# Nanobody substitutions against a Solobacterium GNAT acetyltransferase

An exposed β-sheet asks a binder to cover nonpolar side chains while satisfying the charged and polar groups beside them. This site, on a GNAT-family acetyltransferase from Solobacterium, posed that problem with leucine and valine set among glutamates, a lysine and a histidine.

Target sequence: MEIRFEENGAKAYNDEGKEVGLCEYYEKDGKWVLNHTVVDPSMKGQGIAGKLLDCVLEHAREKKVKIVPECSYVAHAFEKNPALKEEFE

Starting nanobody: QVQLVETGGGLVQPGGSLRLSCTASGFSSSLSIEHWVRQAPGKGLEWLSGISVGDGTTFYADSVKGRFTISRDNAKNTLYLQMNSLQPDDTAVYFCAKSYYDSPPGYFQYWGQGTQVTVSS

Predicted structure:
Amino acid sequence: MEIRFEENGAKAYNDEGKEVGLCEYYEKDGKWVLNHTVVDPSMKGQGIAGKLLDCVLEHAREKKVKIVPECSYVAHAFEKNPALKEEFE
Amino acid sequence: QVQLVETGGGLVQPGGSLRLSCTASGFSSSLSIEHWVRQAPGKGLEWLSGISVGDGTTFYADSVKGRFTISRDNAKNTLYLQMNSLQPDDTAVYFCAKSYYDSPPGYFQYWGQGTQVTVSS
């Protein structure tokens, strides 16, 4: 399984090269609005949503960009890890 | 950001045919489903058809099955609706819309602005 950072998001690919997850964002007012996180049901239980978010956050950190957690998965992740709120909000 | 733009609407006589196009731009994913939905004057929204971007599986409402054909050109990121045997009851604004696999039934994350189809002699 491979996570790739692409234009406006991160995607997860299985060993056969099939897209099995995504974390999408768009840019607004100099911030990245993370509006969707989707994982193929066949890949549940493998922590893929978390890996996708980590990929997007690493790139946002490198670019010194703040995050708007519009997606419920991302909002929940920020609630569980206040350090992320402190760093990105 | 994802944008959807419909084209191909217009005036057509009863019994005629029309092909609608919807060009998508922005973030694309094979985990999405693309749809056609229409709204007749004074009526609510009616879902017509959907296609899975990833595997091409198609779905149709009973009201249009056999007359309408959904298809997609993945290279052009363009959704189509071929409409045959059109009747005045098919007069509506036609929208393309996009959802993801895990969207609730009837929930569409992105919508086009719509294209008018008028079936009249």

All structures and binding changes described here were computed, and none was measured in a laboratory. Residues are numbered sequentially along each chain, not by an antibody scheme.

In the starting model, the binder's CDR1 lay against target K11, E19 and L22, while CDR3 reached target E24, N35, H36 and V38. Each step altered the running best, initially this starting design.

## Step 1: Q109→H

The predicted binding change for Q109→H was an increase. In CDR3, glutamine had hydrogen-bonded to target H36, whereas histidine packed against it. Contact between the two rings may have been worth more than a hydrogen bond from a flexible amide. H109 was carried forward.

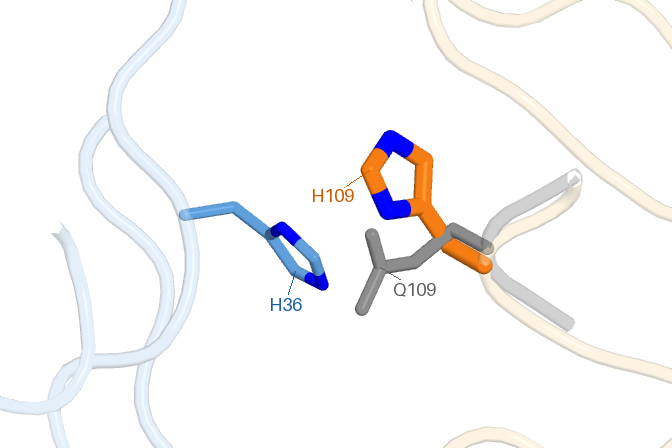
Q109→H beside target H36, with the old side chain in gray, the new one in orange and the target in blue. The close-ups each come from a single predicted structure, whose polar contacts are dashed; the text counts only contacts that most of the models share.

## Step 2: S29→E and Y100→F

For S29→E with Y100→F, the computed verdict was a large loss. In CDR1, S29 had hydrogen-bonded to target E19. In CDR3, Y100 had rested on target L22, H36 and V38 and bonded to E24. The variant could not be placed reliably and was dropped. Charge repulsion near E19 and removal of the tyrosine hydroxyl were both plausible causes.

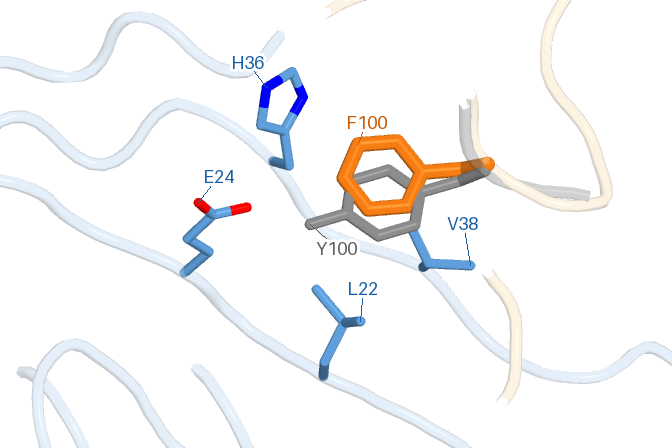
Y100→F laid onto the earlier design's pose, with target L22, E24, H36 and V38.

## Step 3: S52→R

For the S52→R variant, predicted affinity held steady. Neither side chain at this CDR2 position made lasting contact with the target. Elsewhere, binder Y101 lost its packing against target V39, at no evident cost. The running best kept serine.

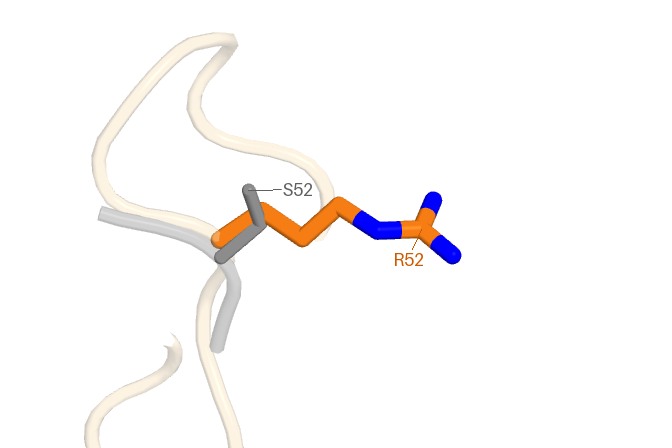
S52→R, with no target residue near enough to be drawn.

## Step 4: L31→H and Y100→T

The modelled change for L31→H with Y100→T was a large decrease in binding. L31, in CDR1, had packed against target E19, G21, L22 and V38, sharing the last two with binder Y100. No dependable pose emerged, and the pair was discarded. A more polar residue at 31 and a shorter one at 100 could each have left that patch poorly covered.

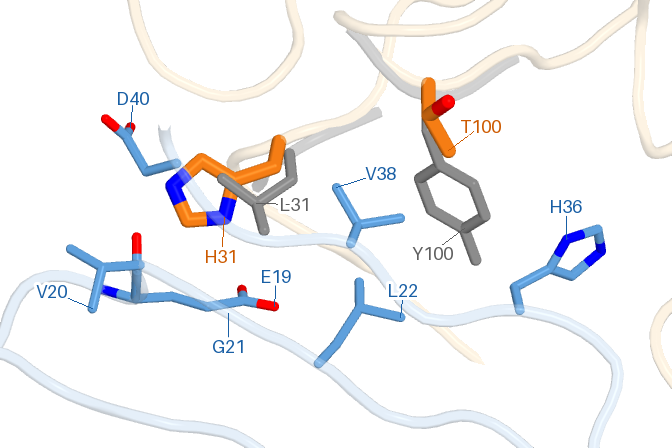
L31→H and Y100→T laid onto the earlier design's pose, with target E19, V20, G21, L22, H36, V38 and D40.

## Step 5: Y101→I and Y107→E

Y101→I and Y107→E were assessed together, and the verdict was a large predicted gain. In the running best, Y101 had stretched from CDR3 across target V38, V39, D40 and P41, hydrogen-bonding to the backbone of V39 and D40. Isoleucine touched only V38. Position 107, also in CDR3, had no persistent target contact before or after.

A compact branched residue may have seated the loop better, but the contacts did not explain the gain, and neither substitution could be credited alone. Both were carried forward.

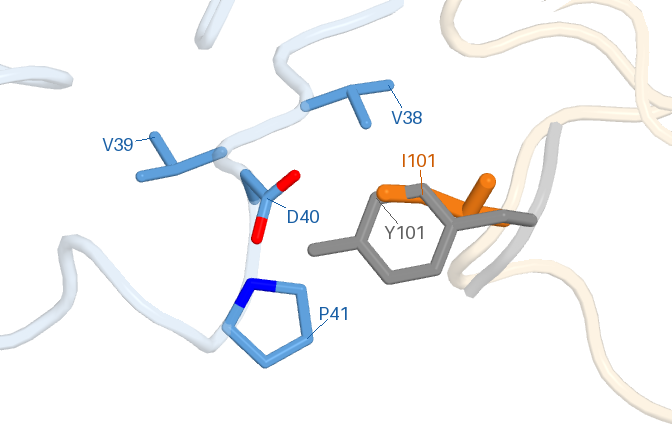
Y101→I with target V38, V39, D40 and P41.

## Step 6: Y110→Q

With Y110→Q, predicted affinity declined. The CDR3 tyrosine had hydrogen-bonded to target E24 and N35, while glutamine found no stable partner on the target. Although an amide can form such bonds, this one was probably too short or mobile to replace a hydroxyl held out by a ring. Y110 stayed.

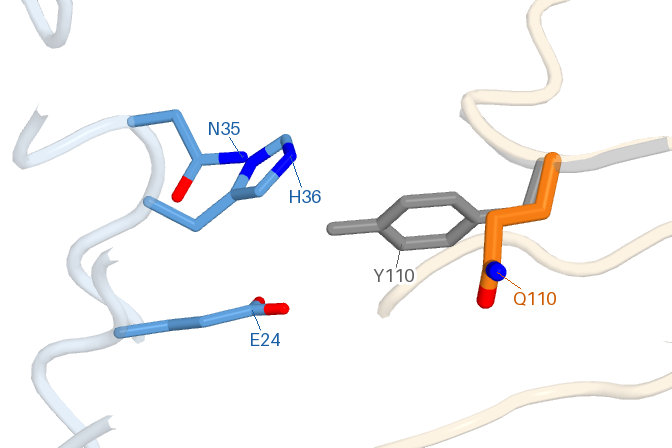
Y110→Q with target E24, N35 and H36.

## Step 7: S52→N

The computed binding change for S52→N was negligible. Asparagine, like serine and arginine, formed no consistent target contact, suggesting that this part of CDR2 lay outside the interface. The running best was unchanged.

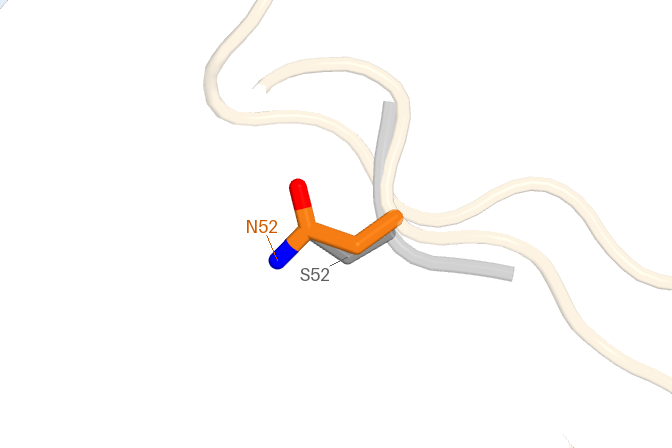
S52→N, with no target residue within drawing range.

## Step 8: S29→P

The verdict on S29→P was a large loss of predicted binding. Serine had hydrogen-bonded to target E19, and the proline variant had no trustworthy placement. Proline lacks both a hydroxyl and a backbone NH and restricts loop shape, so lost bonding or a distorted CDR1 could have been responsible. S29 was retained.

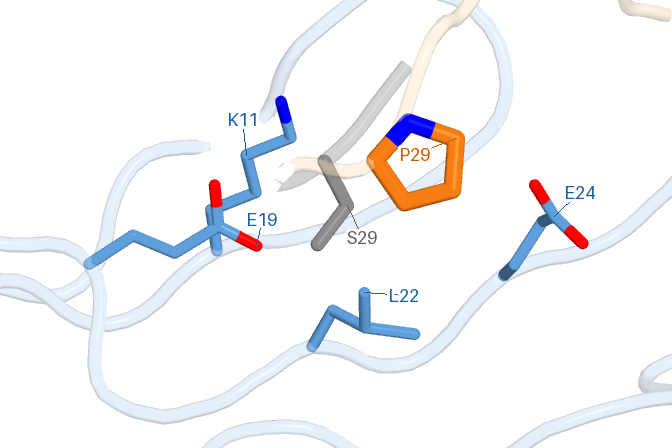
S29→P with target K11, E19, L22 and E24.

## Step 9: L31→Y

For the L31→Y variant, modelled affinity fell sharply. Leucine had fitted against target E19, G21, L22 and V38, but with tyrosine the binding pose became uncertain. The space over the target glycine may have suited an aliphatic side chain better than a polar ring, which would also fit the histidine variant in step 4. L31 stayed.

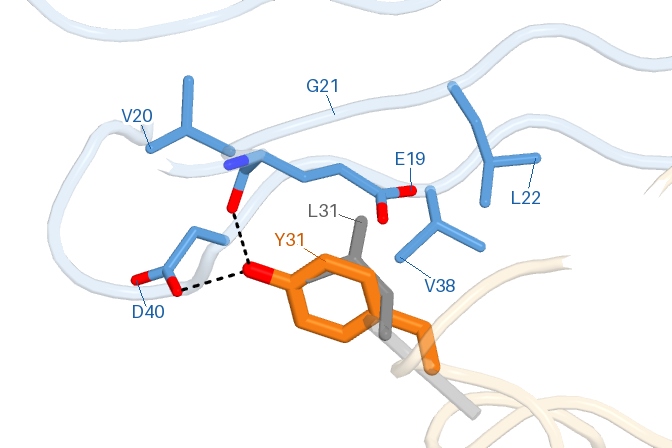
L31→Y with target E19, V20, G21, L22, V38 and D40.

## Step 10: I101→L

The predicted effect of I101→L was a decrease in binding. Isoleucine had packed against target V38, whereas leucine only grazed the target loop at D40 and P41. Because the two are isomers, shape was the likely cause: branching next to the backbone may have held isoleucine against the valine. I101 was kept.

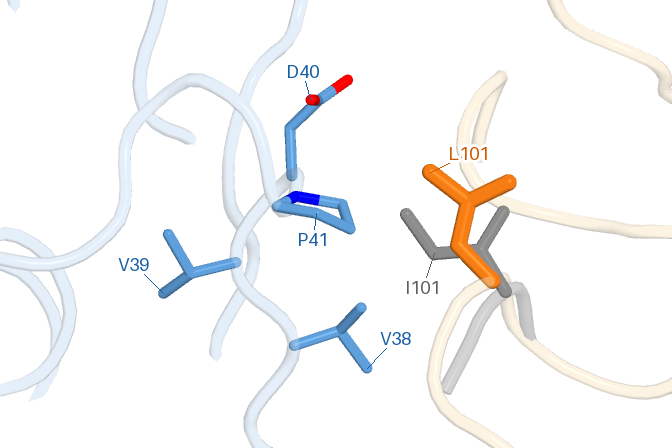
I101→L with target V38, V39, D40 and P41.

## Step 11: Y100→N

When Y100→N was assessed, the verdict was a large predicted loss. Tyrosine had covered target L22, H36 and V38 while hydrogen-bonding to E24, and the asparagine variant yielded no reliable complex. A short amide presumably offered neither the surface nor the reach for those roles. This step isolated the sensitivity of position 100, and tyrosine remained.

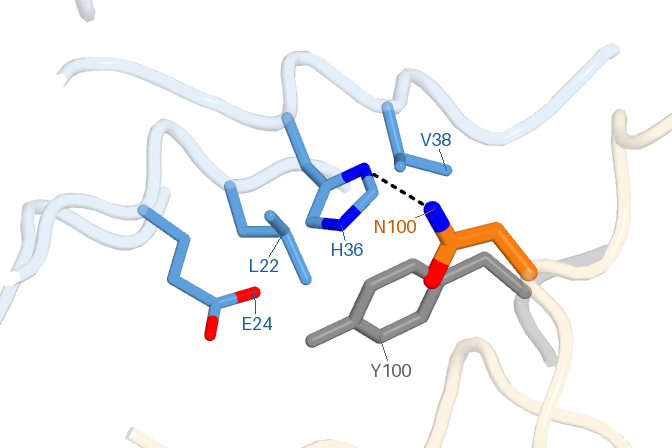
Y100→N with target L22, E24, H36 and V38.

## Step 12: S30→Y and Y100→L

With S30→Y and Y100→L, expected affinity declined steeply. In CDR1, S30 had bonded to target E19 through both backbone and side chain. The variant's pose was too uncertain to read. Leucine could not have reproduced the bond from Y100 to target E24, though added bulk at position 30 might also have mattered. Neither was kept.

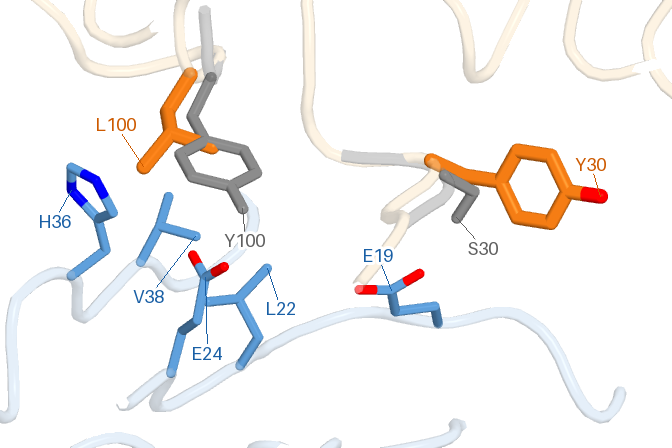
Y100→L and S30→Y with target E19, L22, E24, H36 and V38.

## Step 13: S30→F

S30→F produced essentially no change in predicted binding. Phenylalanine gave up the side-chain hydrogen bond to target E19 but preserved the backbone one. The serine hydroxyl therefore seemed dispensable, and this tolerance for a ring pointed toward Y100→L as the likelier problem in step 12. The running best kept S30.

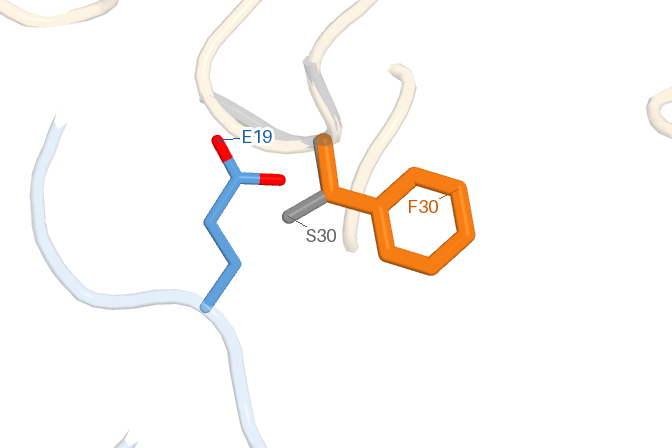
S30→F with target E19.

## Step 14: S29→M and Y110→W

The computed verdict on S29→M with Y110→W was a large loss. Binder S29 had bonded to target E19, and binder Y110 to target E24 and N35. Both substitutions removed a hydroxyl and added bulk, so either might have disrupted the fit. No credible pose was obtained, and the pair was set aside.

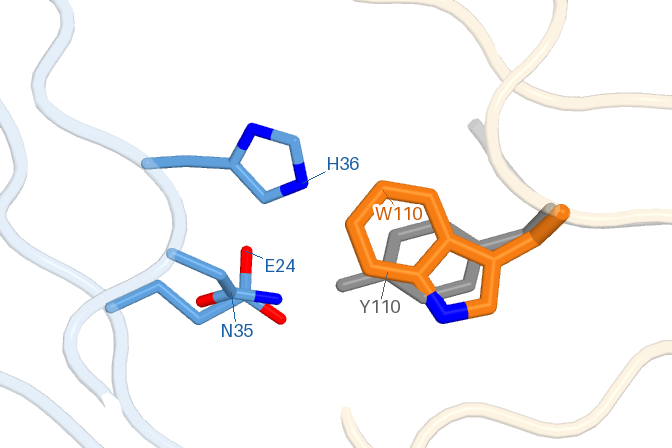
Y110→W laid onto the earlier design's pose, with target E24, N35 and H36.

## Step 15: F27→H

For the F27→H variant, predicted affinity declined. In CDR1, phenylalanine had lain across target N8, G9, K11, L22 and E24. Histidine touched only E24, to which it hydrogen-bonded, and binder L31 lost its packing against target L22. The new bond apparently did not repay the lost coverage. F27 stayed.

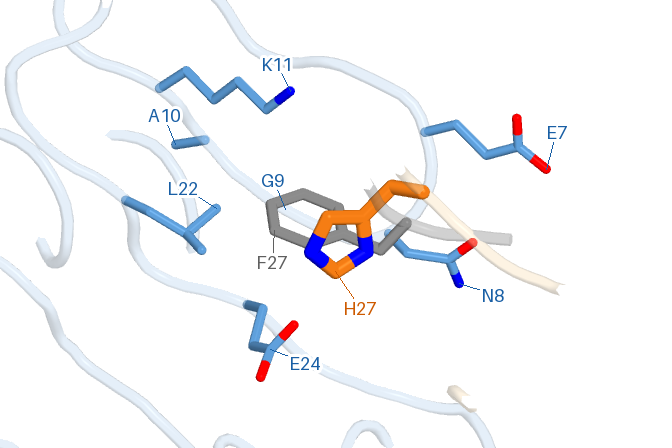
F27→H with target E7, N8, G9, A10, K11, L22 and E24.

## Step 16: S30→K and I101→H

The modelled binding change for S30→K with I101→H was a large decrease. Lysine kept only the backbone bond to target E19, forming no salt bridge, and histidine packed against target P41 instead of V38. Steps 10 and 13 made the departure from V38 the likelier cause, although the effects were not separated. Neither substitution was adopted.

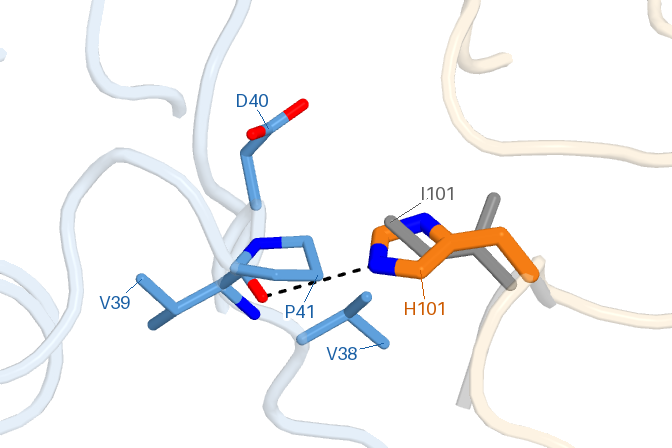
I101→H with target V38, V39, D40 and P41.

## Step 17: S29→F

For S29→F, the verdict was a large predicted loss. Phenylalanine had no hydroxyl to offer target E19, and the binder could not be positioned with confidence. The same ring had been tolerated at position 30, which suggested tighter demands on size or hydrogen bonding at 29. Serine was retained.

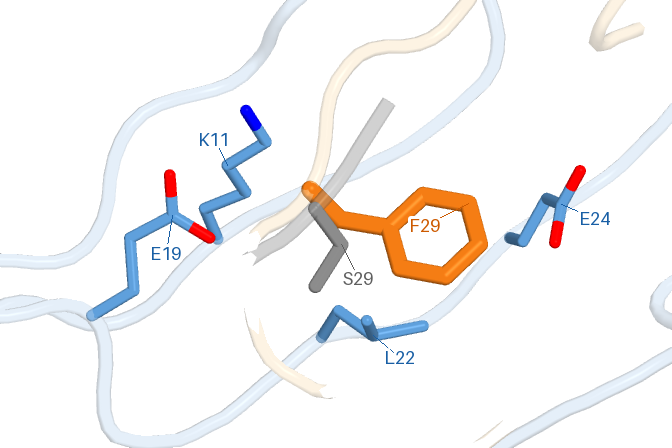
S29→F with target K11, E19, L22 and E24.

## Step 18: S29→R

With S29→R, computed affinity dropped sharply. Arginine could in principle have replaced serine's hydrogen bond to target E19 with a salt bridge, yet no convincing pose appeared. Complementary charge seemingly could not stand in for a small, well-placed donor. The running best was unchanged.

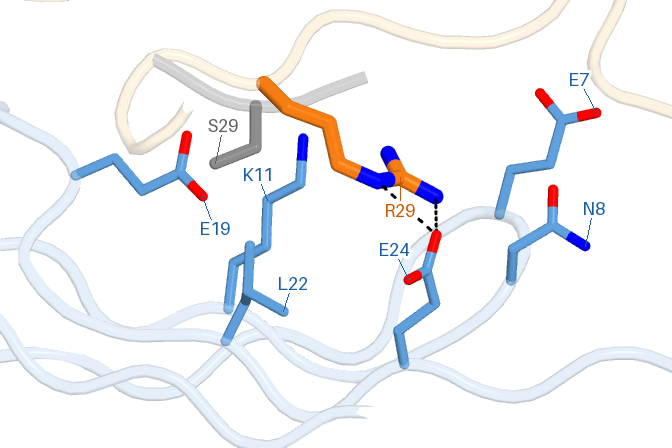
S29→R with target E7, N8, K11, E19, L22 and E24.

## The overall best design

The best design carried Q109→H, Y101→I and Y107→E, all in CDR3. Its predicted binding ranked far above that of the start, and its interface was modelled with moderate confidence.

Final sequence: QVQLVETGGGLVQPGGSLRLSCTASGFSSSLSIEHWVRQAPGKGLEWLSGISVGDGTTFYADSVKGRFTISRDNAKNTLYLQMNSLQPDDTAVYFCAKSYIDSPPGEFHYWGQGTQVTVSS

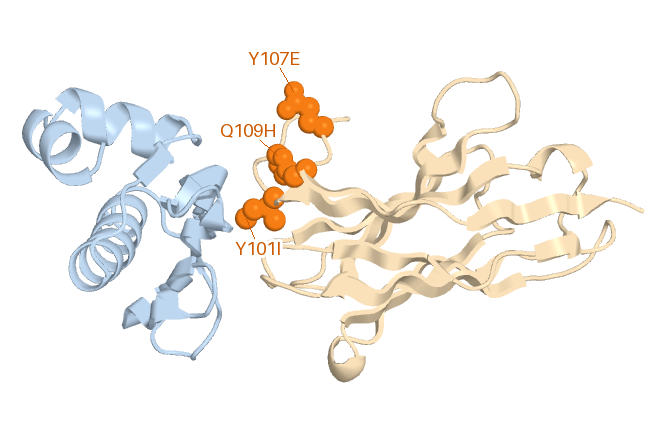
The whole final complex, with the target in pale blue, the binder in pale orange and the side chains that differ from the start as orange spheres.

## What this target wants from a binder

The predictions favored nonpolar coverage of target L22 and V38, supplied by a phenyl ring at binder position 27, leucine at 31 and tyrosine at 100. At binder position 101, isoleucine against V38 was preferred to leucine, and at 109, histidine against target H36 was preferred to glutamine.

Around that patch, they favored well-placed hydroxyls: binder S29 for target E19, binder Y100 for target E24, and binder Y110 for target E24 and N35. Binder position 30 appeared to work mainly through its backbone, and position 52 was indifferent to the residues tried. The contribution of binder E107 was never isolated, and the contacts from binder Q1 to target Y26 and from the binder S28 backbone to target K11 went untested.

The predictions argued against proline or bulky residues at binder position 29, polar rings at 27 and 31, and amides in place of the tyrosines at 100 and 110. Every variant that replaced S29, L31 or Y100, alone or in a pair, was predicted to bind far worse, making these the first residues to preserve.